Researcher: The target is 5-formyltetrahydrofolate cyclo-ligase, possibly just one domain of it, and the site spans helices, strands and a loop. The binder is a nanobody, numbered sequentially rather than by an antibody scheme.

Target: MENDKITDVSIYIAGLQATYRPAPDARHTTHWFSTDEVYTAIKNLDPSASITKEQVFLAMIDAGFKFQNRPGASGCDFRWMLQERNQ

Starting nanobody: QVQLQESGGGLVQAGGSLRLSCTTSGFIDGNYVISWFRQAPGEEREFVGAILVLNGSTDYADSVKGRFTISRDNAKNTFYLQMNSLKTEDTAVYYCARIRGYSGSSGNTVWGQGTQVTVSS

Computed backbone of the complex, before any changes:
């Protein structure tokens, strides 16, 4: 499973954390990313990555990100809560 | 296709407690979130809380934190919403939903039929 280890989604999520920390709640959330948007960002960074959206979802949970319905949504609009790191 | 059915709604006095059930017609694997929503007449549907099936992690709307608790019983294919310290503003139809952890067509979210909760002063 050496190639699977190279494409391990957690490495890409760790890269995301250089810019964003898990937001504790909606008030601290600077960016609301869908799982699809995170997936697309990874594929843009590394088009050869052998990943699935399911793997992205699980890796985001493991990294401590929260997945919540956006405040004010009239239906289902679940997004990851990201807080942009400041100096 | 998994079906969801809510039950346990009813009339309760303010300060009281009520437990809602969401029974699923089949097993729900760890790539899903089970969530509770509510809707009062003339209002938009409001998120109440969610449980991540994978590890049981929960999260709640600020308006219900500390009063409502979501749990599951795997043996019964059932998820619960325990509602304590009920307020009149908690009056609504409560829905459970199964939500895939990534976006897809609108057909990926499965909704229950709803159960009415009425909190009298």
């Amino acid at each position: 499973m050496e190639n699977d280890k190279i494409t391990d989604v957690s490495i890409y999520i760790a890269g995301l954390q250089a810019t964003y920390r898990p937001a504790p709640d909606a008030r601290h959330t600077t960016h609301w990313f869908s799982t699809d948007e995170v997936y697309t960002a990874i594929k843009n960074l590394d088009p050869s990555a052998s990943i699935t959206k399911e793997q992205v979802f699980l890796a985001m949970i493991d990294a401590g990100f929260k997945f919540q319905n956006r405040p004010g949504a009239s239906g289902c609009d679940f997004r990851w809560m990201l807080q942009e790191r400041n100096q | 296709q998994v079906q969801l059915q809510e039950s346990g709604g009813g009339l309760v006095q303010a300060g009281g407690s009520l437990r809602l059930s969401c029974t699923t017609s089949g097993f729900i694997d760890g790539n899903y979130v089970i969530s509770w929503f509510r809707q009062a007449p003339g209002e938009e549907r409001e998120f109440v809380g969610a449980i991540l099936v994978l590890n049981g992690s929960t999260d709640y709307a600020d308006s219900v934190k500390g009063r409502f608790t979501i749990s599951r019983d795997n043996a019964k294919n059932t998820f619960y919403l325990q509602m304590n310290s009920l307020k009149t503003e908690d009056t609504a139809v409560y829905y459970c939903a199964r939500i895939r952890g990534y976006s897809g067509s609108s057909g990926n979210t499965v909704w229950g039929q709803g159960t009415q909760v009425t909190v009298s002063s």

Modeller: Every structure and outcome here comes from a prediction model, with nothing measured in an assay.

Researcher: In CDR3, Tyr102 rests against target Thr35, Lys53 and Glu54. What does Y102F do?

Modeller: Predicted affinity is about the same, so the parent, meaning the best design so far, stays. Phenylalanine keeps those contacts, suggesting the hydroxyl adds little in this setting.

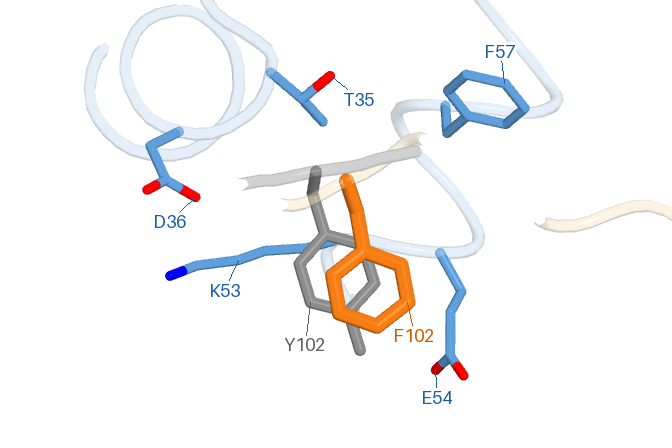
Y102F beside target Thr35, Lys53 and Glu54, with the old side chain gray, the new one orange and target residues blue. Dashes in these pictures mark polar contacts in a single prediction; the discussion ignores those that don't recur across predictions.

Researcher: Asn31 in CDR1 touches target Glu54. How about N31R?

Modeller: Predicted binding is essentially unchanged, and the parent stays. Arginine forms a salt bridge with Glu54, but the cost of stripping water from both charges may cancel the benefit.

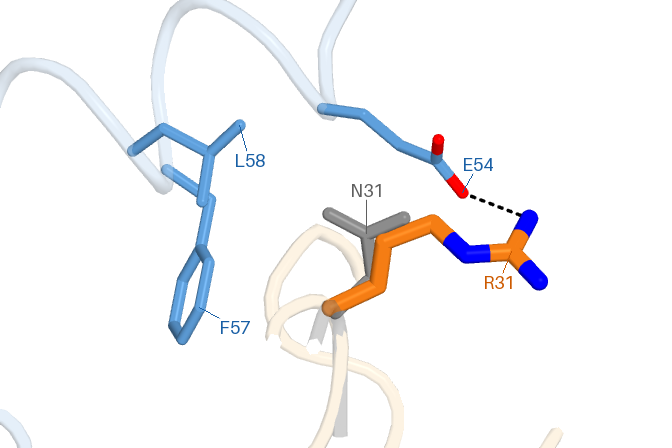
N31R near target Glu54, Phe57 and Leu58.

Researcher: Gly101 in CDR3 hydrogen-bonds through its backbone to target Thr35. What happens with G101L?

Modeller: This design is less likely to bind, by the model, and is dropped. It has no reliable modelled placement, so contacts cannot explain the loss.

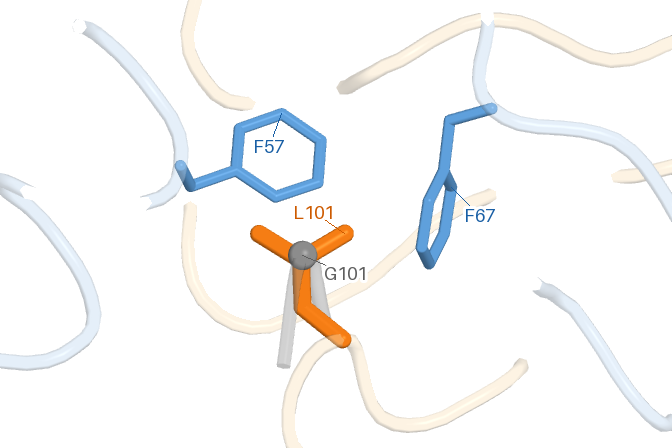
G101L with target Phe57 and Phe67.

Researcher: And G30D, where the CDR1 glycine only grazes target Phe57 and Leu58?

Modeller: Predicted affinity holds level, so the swap is left out. Aspartate remains just as peripheral. A backbone hydrogen bond appears between binder Gly104 and target Phe78, without evident benefit.

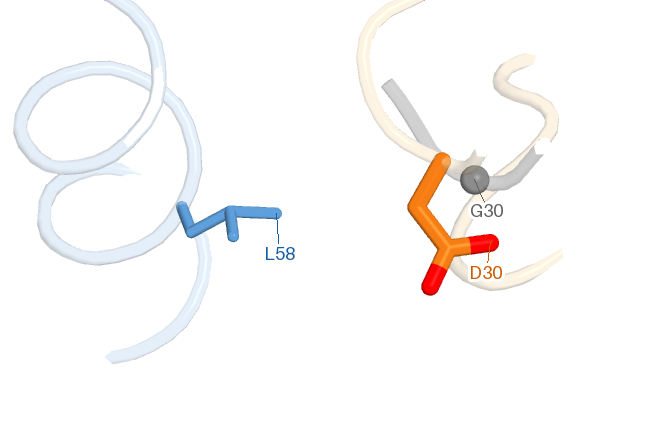
G30D beside target Leu58.

Researcher: Y102V+T109Y changes two CDR3 residues: the tyrosine lying on target Thr35, Lys53 and Glu54, and a threonine brushing target Cys76. What follows?

Modeller: Predicted binding is weaker, and neither swap is kept. The model cannot place this binder with confidence. Losing the ring at 102 may matter, but the two effects cannot be separated.

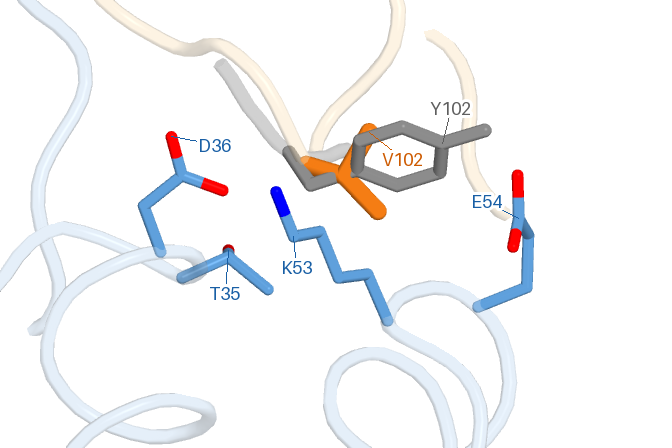
Y102V among target Thr35, Asp36, Lys53 and Glu54.

Researcher: Back at Gly101, with its backbone bond to target Thr35, what does G101T do?

Modeller: Predicted affinity is far higher, and this design becomes the parent. Threonine keeps the bond and nestles against target Phe57 and Phe67. Binder Ser103 gains hydrogen bonds to target Asp36 and Lys53, while binder Leu52 loses touch with target Ile61. A compact side chain probably fills a space that glycine leaves empty and leucine cannot fit.

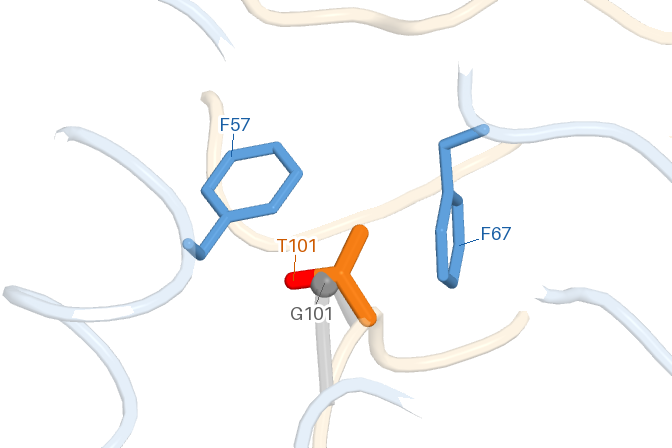
G101T with target Phe57 and Phe67.

Researcher: Leu54 in CDR2 lies against target Phe57 and Ile61. What about L54S?

Modeller: There is little change in predicted binding, and leucine stays. Serine hardly reaches either residue, and binder Ser35 loses contact with target Phe78, so these contacts seem dispensable here.

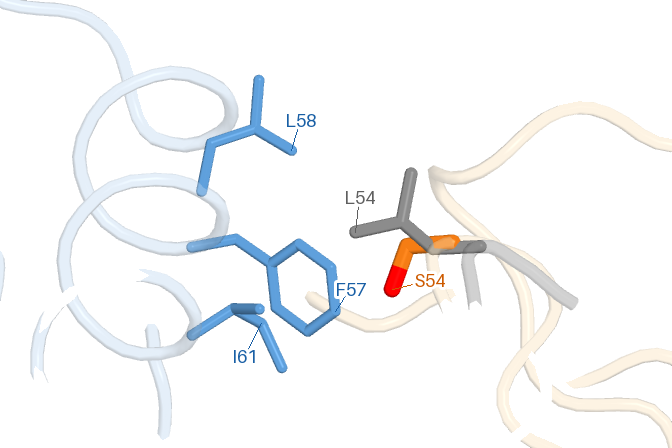
L54S near target Phe57, Leu58 and Ile61.

Researcher: Asn31 still sits against target Glu54. How does N31F fare?

Modeller: It is predicted to stabilize the complex and joins G101T in the parent. The ring covers Glu54, Phe57 and Leu58 on the target helix. Binder Tyr102 gains a hydrogen bond to Glu54, while binder Ser103 loses its side-chain bond to target Lys53. Burying this largely nonpolar patch apparently offers more than arginine's salt bridge does.

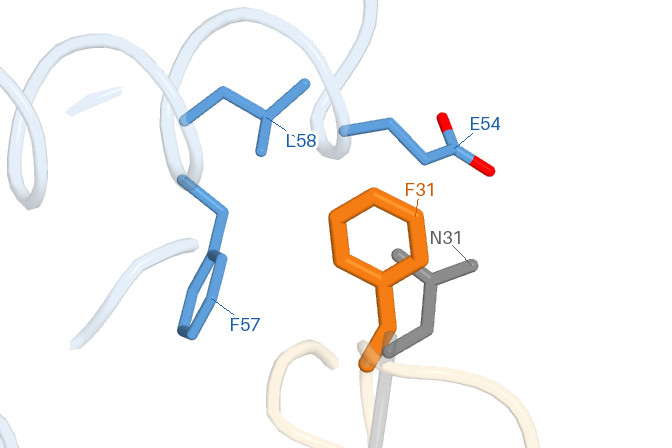
N31F beside target Glu54, Phe57 and Leu58.

Researcher: Asn55 in CDR2 scarcely reaches target Ile61. What comes of N55W?

Modeller: Predicted binding is much weaker, so asparagine stays. Tryptophan does press against Ile61, which leaves the drop unexplained by contacts. Its bulk might strain the CDR2 turn.

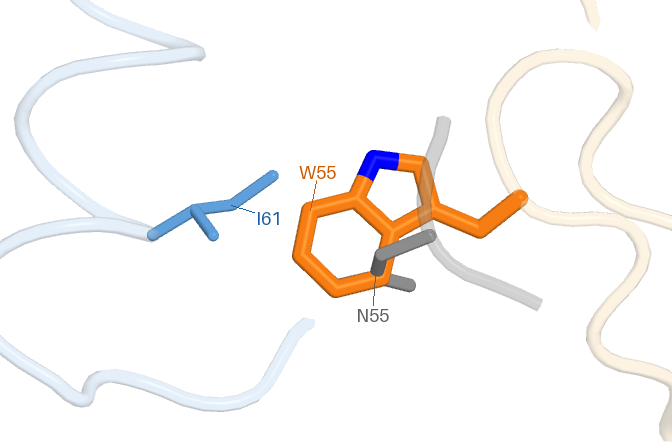
N55W next to target Ile61.

Researcher: Consider F31V+Y102F. Phe31 covers target Glu54, Phe57 and Leu58, while Tyr102 touches target Thr35, Lys53 and Glu54 and hydrogen-bonds to that glutamate.

Modeller: Together they make predicted affinity far lower, and both are discarded. Val31 reaches only Glu54, Phe102 lacks the hydrogen bond and the Thr35 contact, and binder Ser35 parts from target Phe78. Uncovering the helix is a plausible cause. However, Y102F is neutral in a parent without that hydrogen bond, so it could still contribute here.

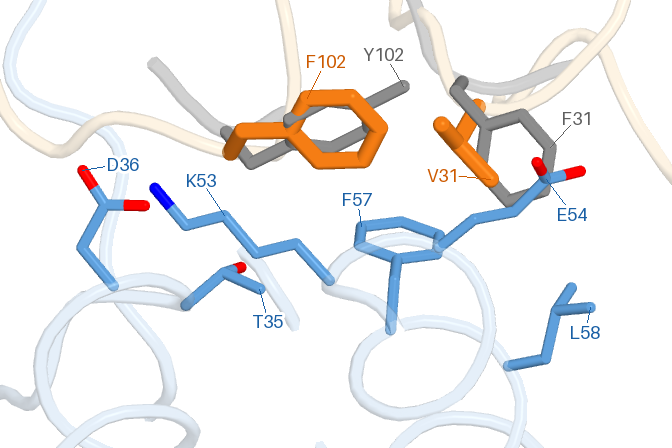
F31V+Y102F with target Thr35, Lys53, Glu54, Phe57 and Leu58.

Researcher: Val33 in CDR1 meets Phe67 and Phe78 on the target's strands. And V33Y?

Modeller: By the model, that design is far less likely to bind, so valine remains. Tyrosine adds target Phe57 to those contacts, but others rearrange: binder Asp59 gains a hydrogen bond to target Gln68, binder Phe37 trades target Gly75 for Asn69, and binder Ser35 and Leu54 lose target Phe78 and Phe57, respectively. The larger ring probably crowds the interface.

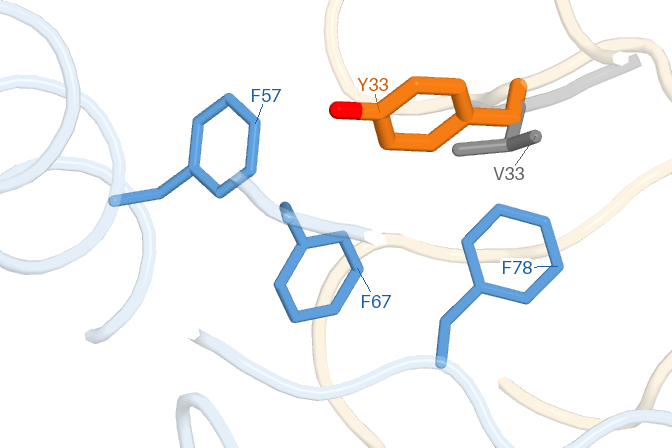
V33Y among target Phe57, Phe67 and Phe78.

Researcher: In CDR3, Ile99 touches target Cys76 and Phe78, and Ser103 hydrogen-bonds to target Asp36 and Lys53. What does I99Y+S103K give?

Modeller: Predicted binding is stronger, and both swaps enter the parent. Tyr99 keeps isoleucine's contacts and reaches target Phe67. Lys103 lies along Asp36, retaining the backbone bond to it but losing serine's other bonds. Binder Phe37 and Arg45 also engage target Ser74, and binder Thr109 settles on Cys76. Aromatic packing or a positive charge near Asp36 could help, though neither swap is assessed alone.

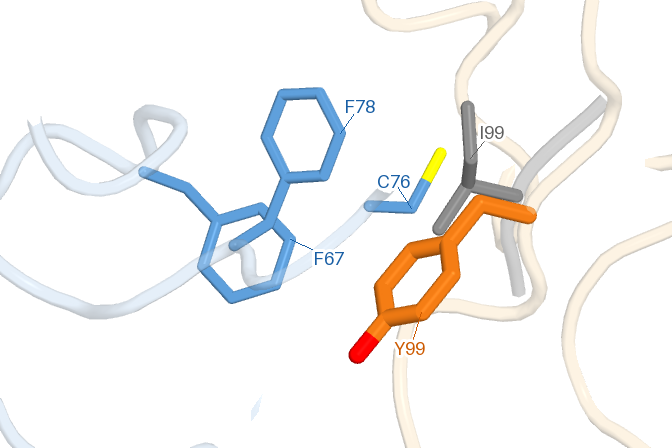
I99Y with target Phe67, Cys76 and Phe78.

Researcher: With Thr109 now against target Cys76, what does T109I do?

Modeller: The swap is predicted to destabilize the complex and is set aside. Isoleucine touches the same cysteine, so the contacts offer no explanation. A smaller, polar residue may suit this spot.

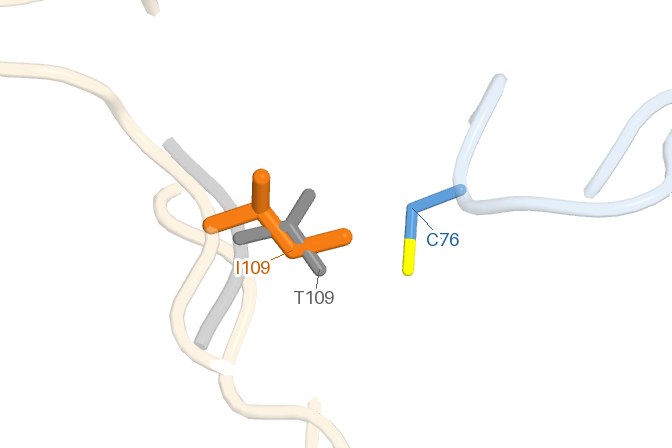
T109I beside target Cys76.

Researcher: Asp59 in CDR2 leans on target Gln68. How about D59A?

Modeller: The design is about as likely to bind, by the model, and the parent stands. Alanine still meets Gln68, suggesting the charge is unnecessary.

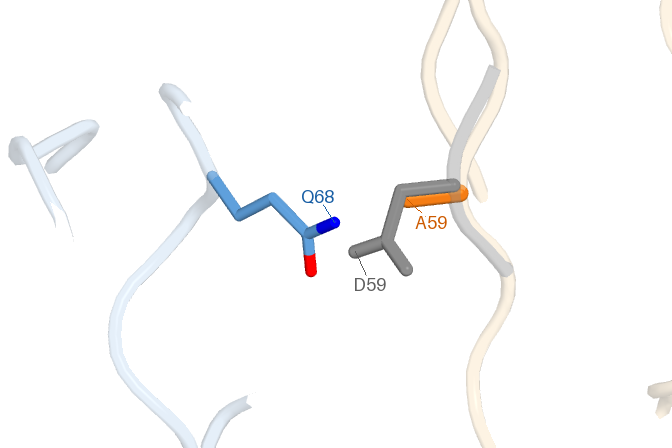
D59A next to target Gln68.

Researcher: What about F31Y, at the ring covering target Glu54, Phe57 and Leu58?

Modeller: Predicted affinity hardly moves, so phenylalanine is retained. Tyrosine covers the same residues, which points to the shared ring as the useful feature.

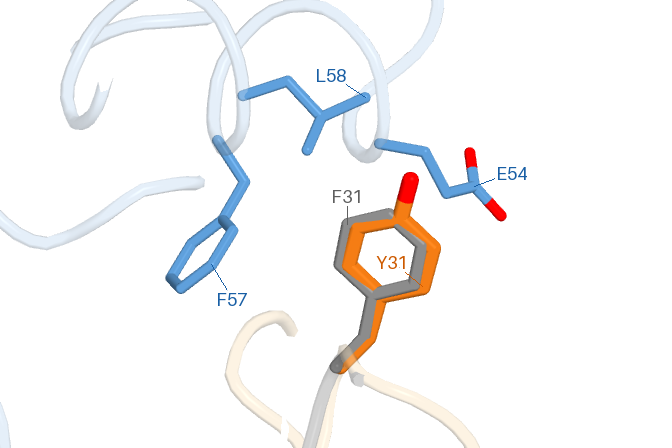
F31Y near target Glu54, Phe57 and Leu58.

Researcher: Tyr99 sits against target Phe67, Cys76 and Phe78. What happens with Y99R?

Modeller: It is predicted to destabilize the complex severely, so tyrosine stays. Arginine touches Cys76 and hydrogen-bonds to its backbone but loses both phenylalanines, and binder Lys103 no longer lies along target Asp36. A charged group is probably a poor substitute for a ring in this hydrophobic patch.

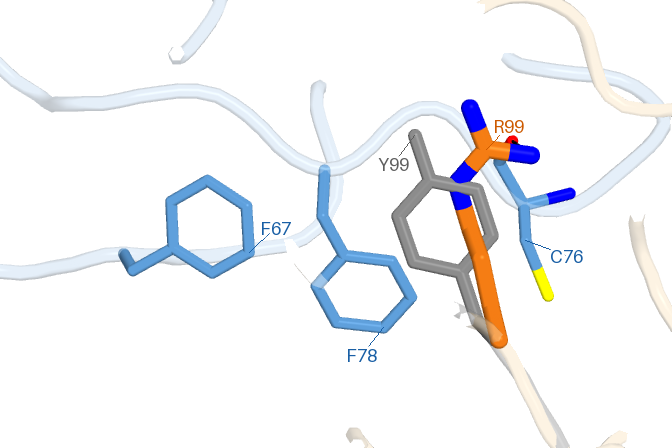
Y99R with target Phe67, Cys76 and Phe78.

Researcher: Which design ranks highest overall?

Modeller: The one carrying N31F+I99Y+G101T+S103K. Its predicted affinity is far higher than the starting nanobody's, and its interface is modelled with confidence.

Its sequence is: QVQLQESGGGLVQAGGSLRLSCTTSGFIDGFYVISWFRQAPGEEREFVGAILVLNGSTDYADSVKGRFTISRDNAKNTFYLQMNSLKTEDTAVYYCARYRTYKGSSGNTVWGQGTQVTVSS

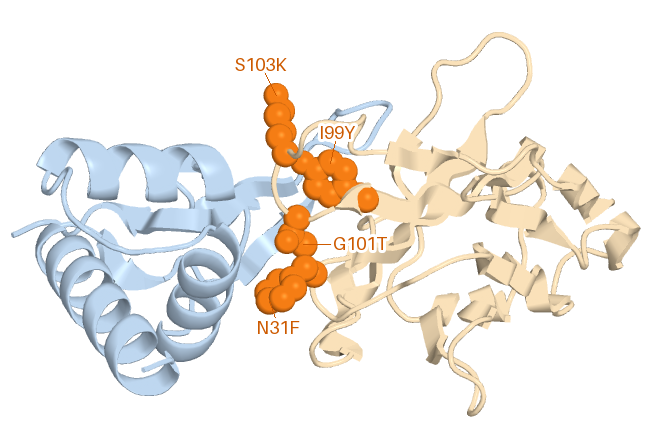
The whole complex, with the target pale blue, the binder pale orange and side chains that differ from the start as orange spheres.

Researcher: So what does this target want from a binder?

Modeller: The predictions favor well-fitted cover for target Phe57, Phe67 and Phe78. On the binder, that means phenylalanine or tyrosine at 31, compact residues such as valine at 33 and threonine at 101, and tyrosine at 99, whose gain comes paired with lysine at 103. Around that core, binder Thr101, Tyr102 and Lys103 hydrogen-bond to target Thr35, Glu54 and Asp36, respectively, and binder Arg100 forms a salt bridge with Glu54.

Binder positions 30, 54 and 59 tolerate the swaps considered. The predictions disfavor tyrosine at 33, tryptophan at 55, arginine at 99, leucine at 101 and isoleucine at 109, along with the paired swaps that remove the ring at 31 or 102. An added contact or hydrogen bond is not enough in itself, and fitting the size and chemistry of the target surface appears to matter more.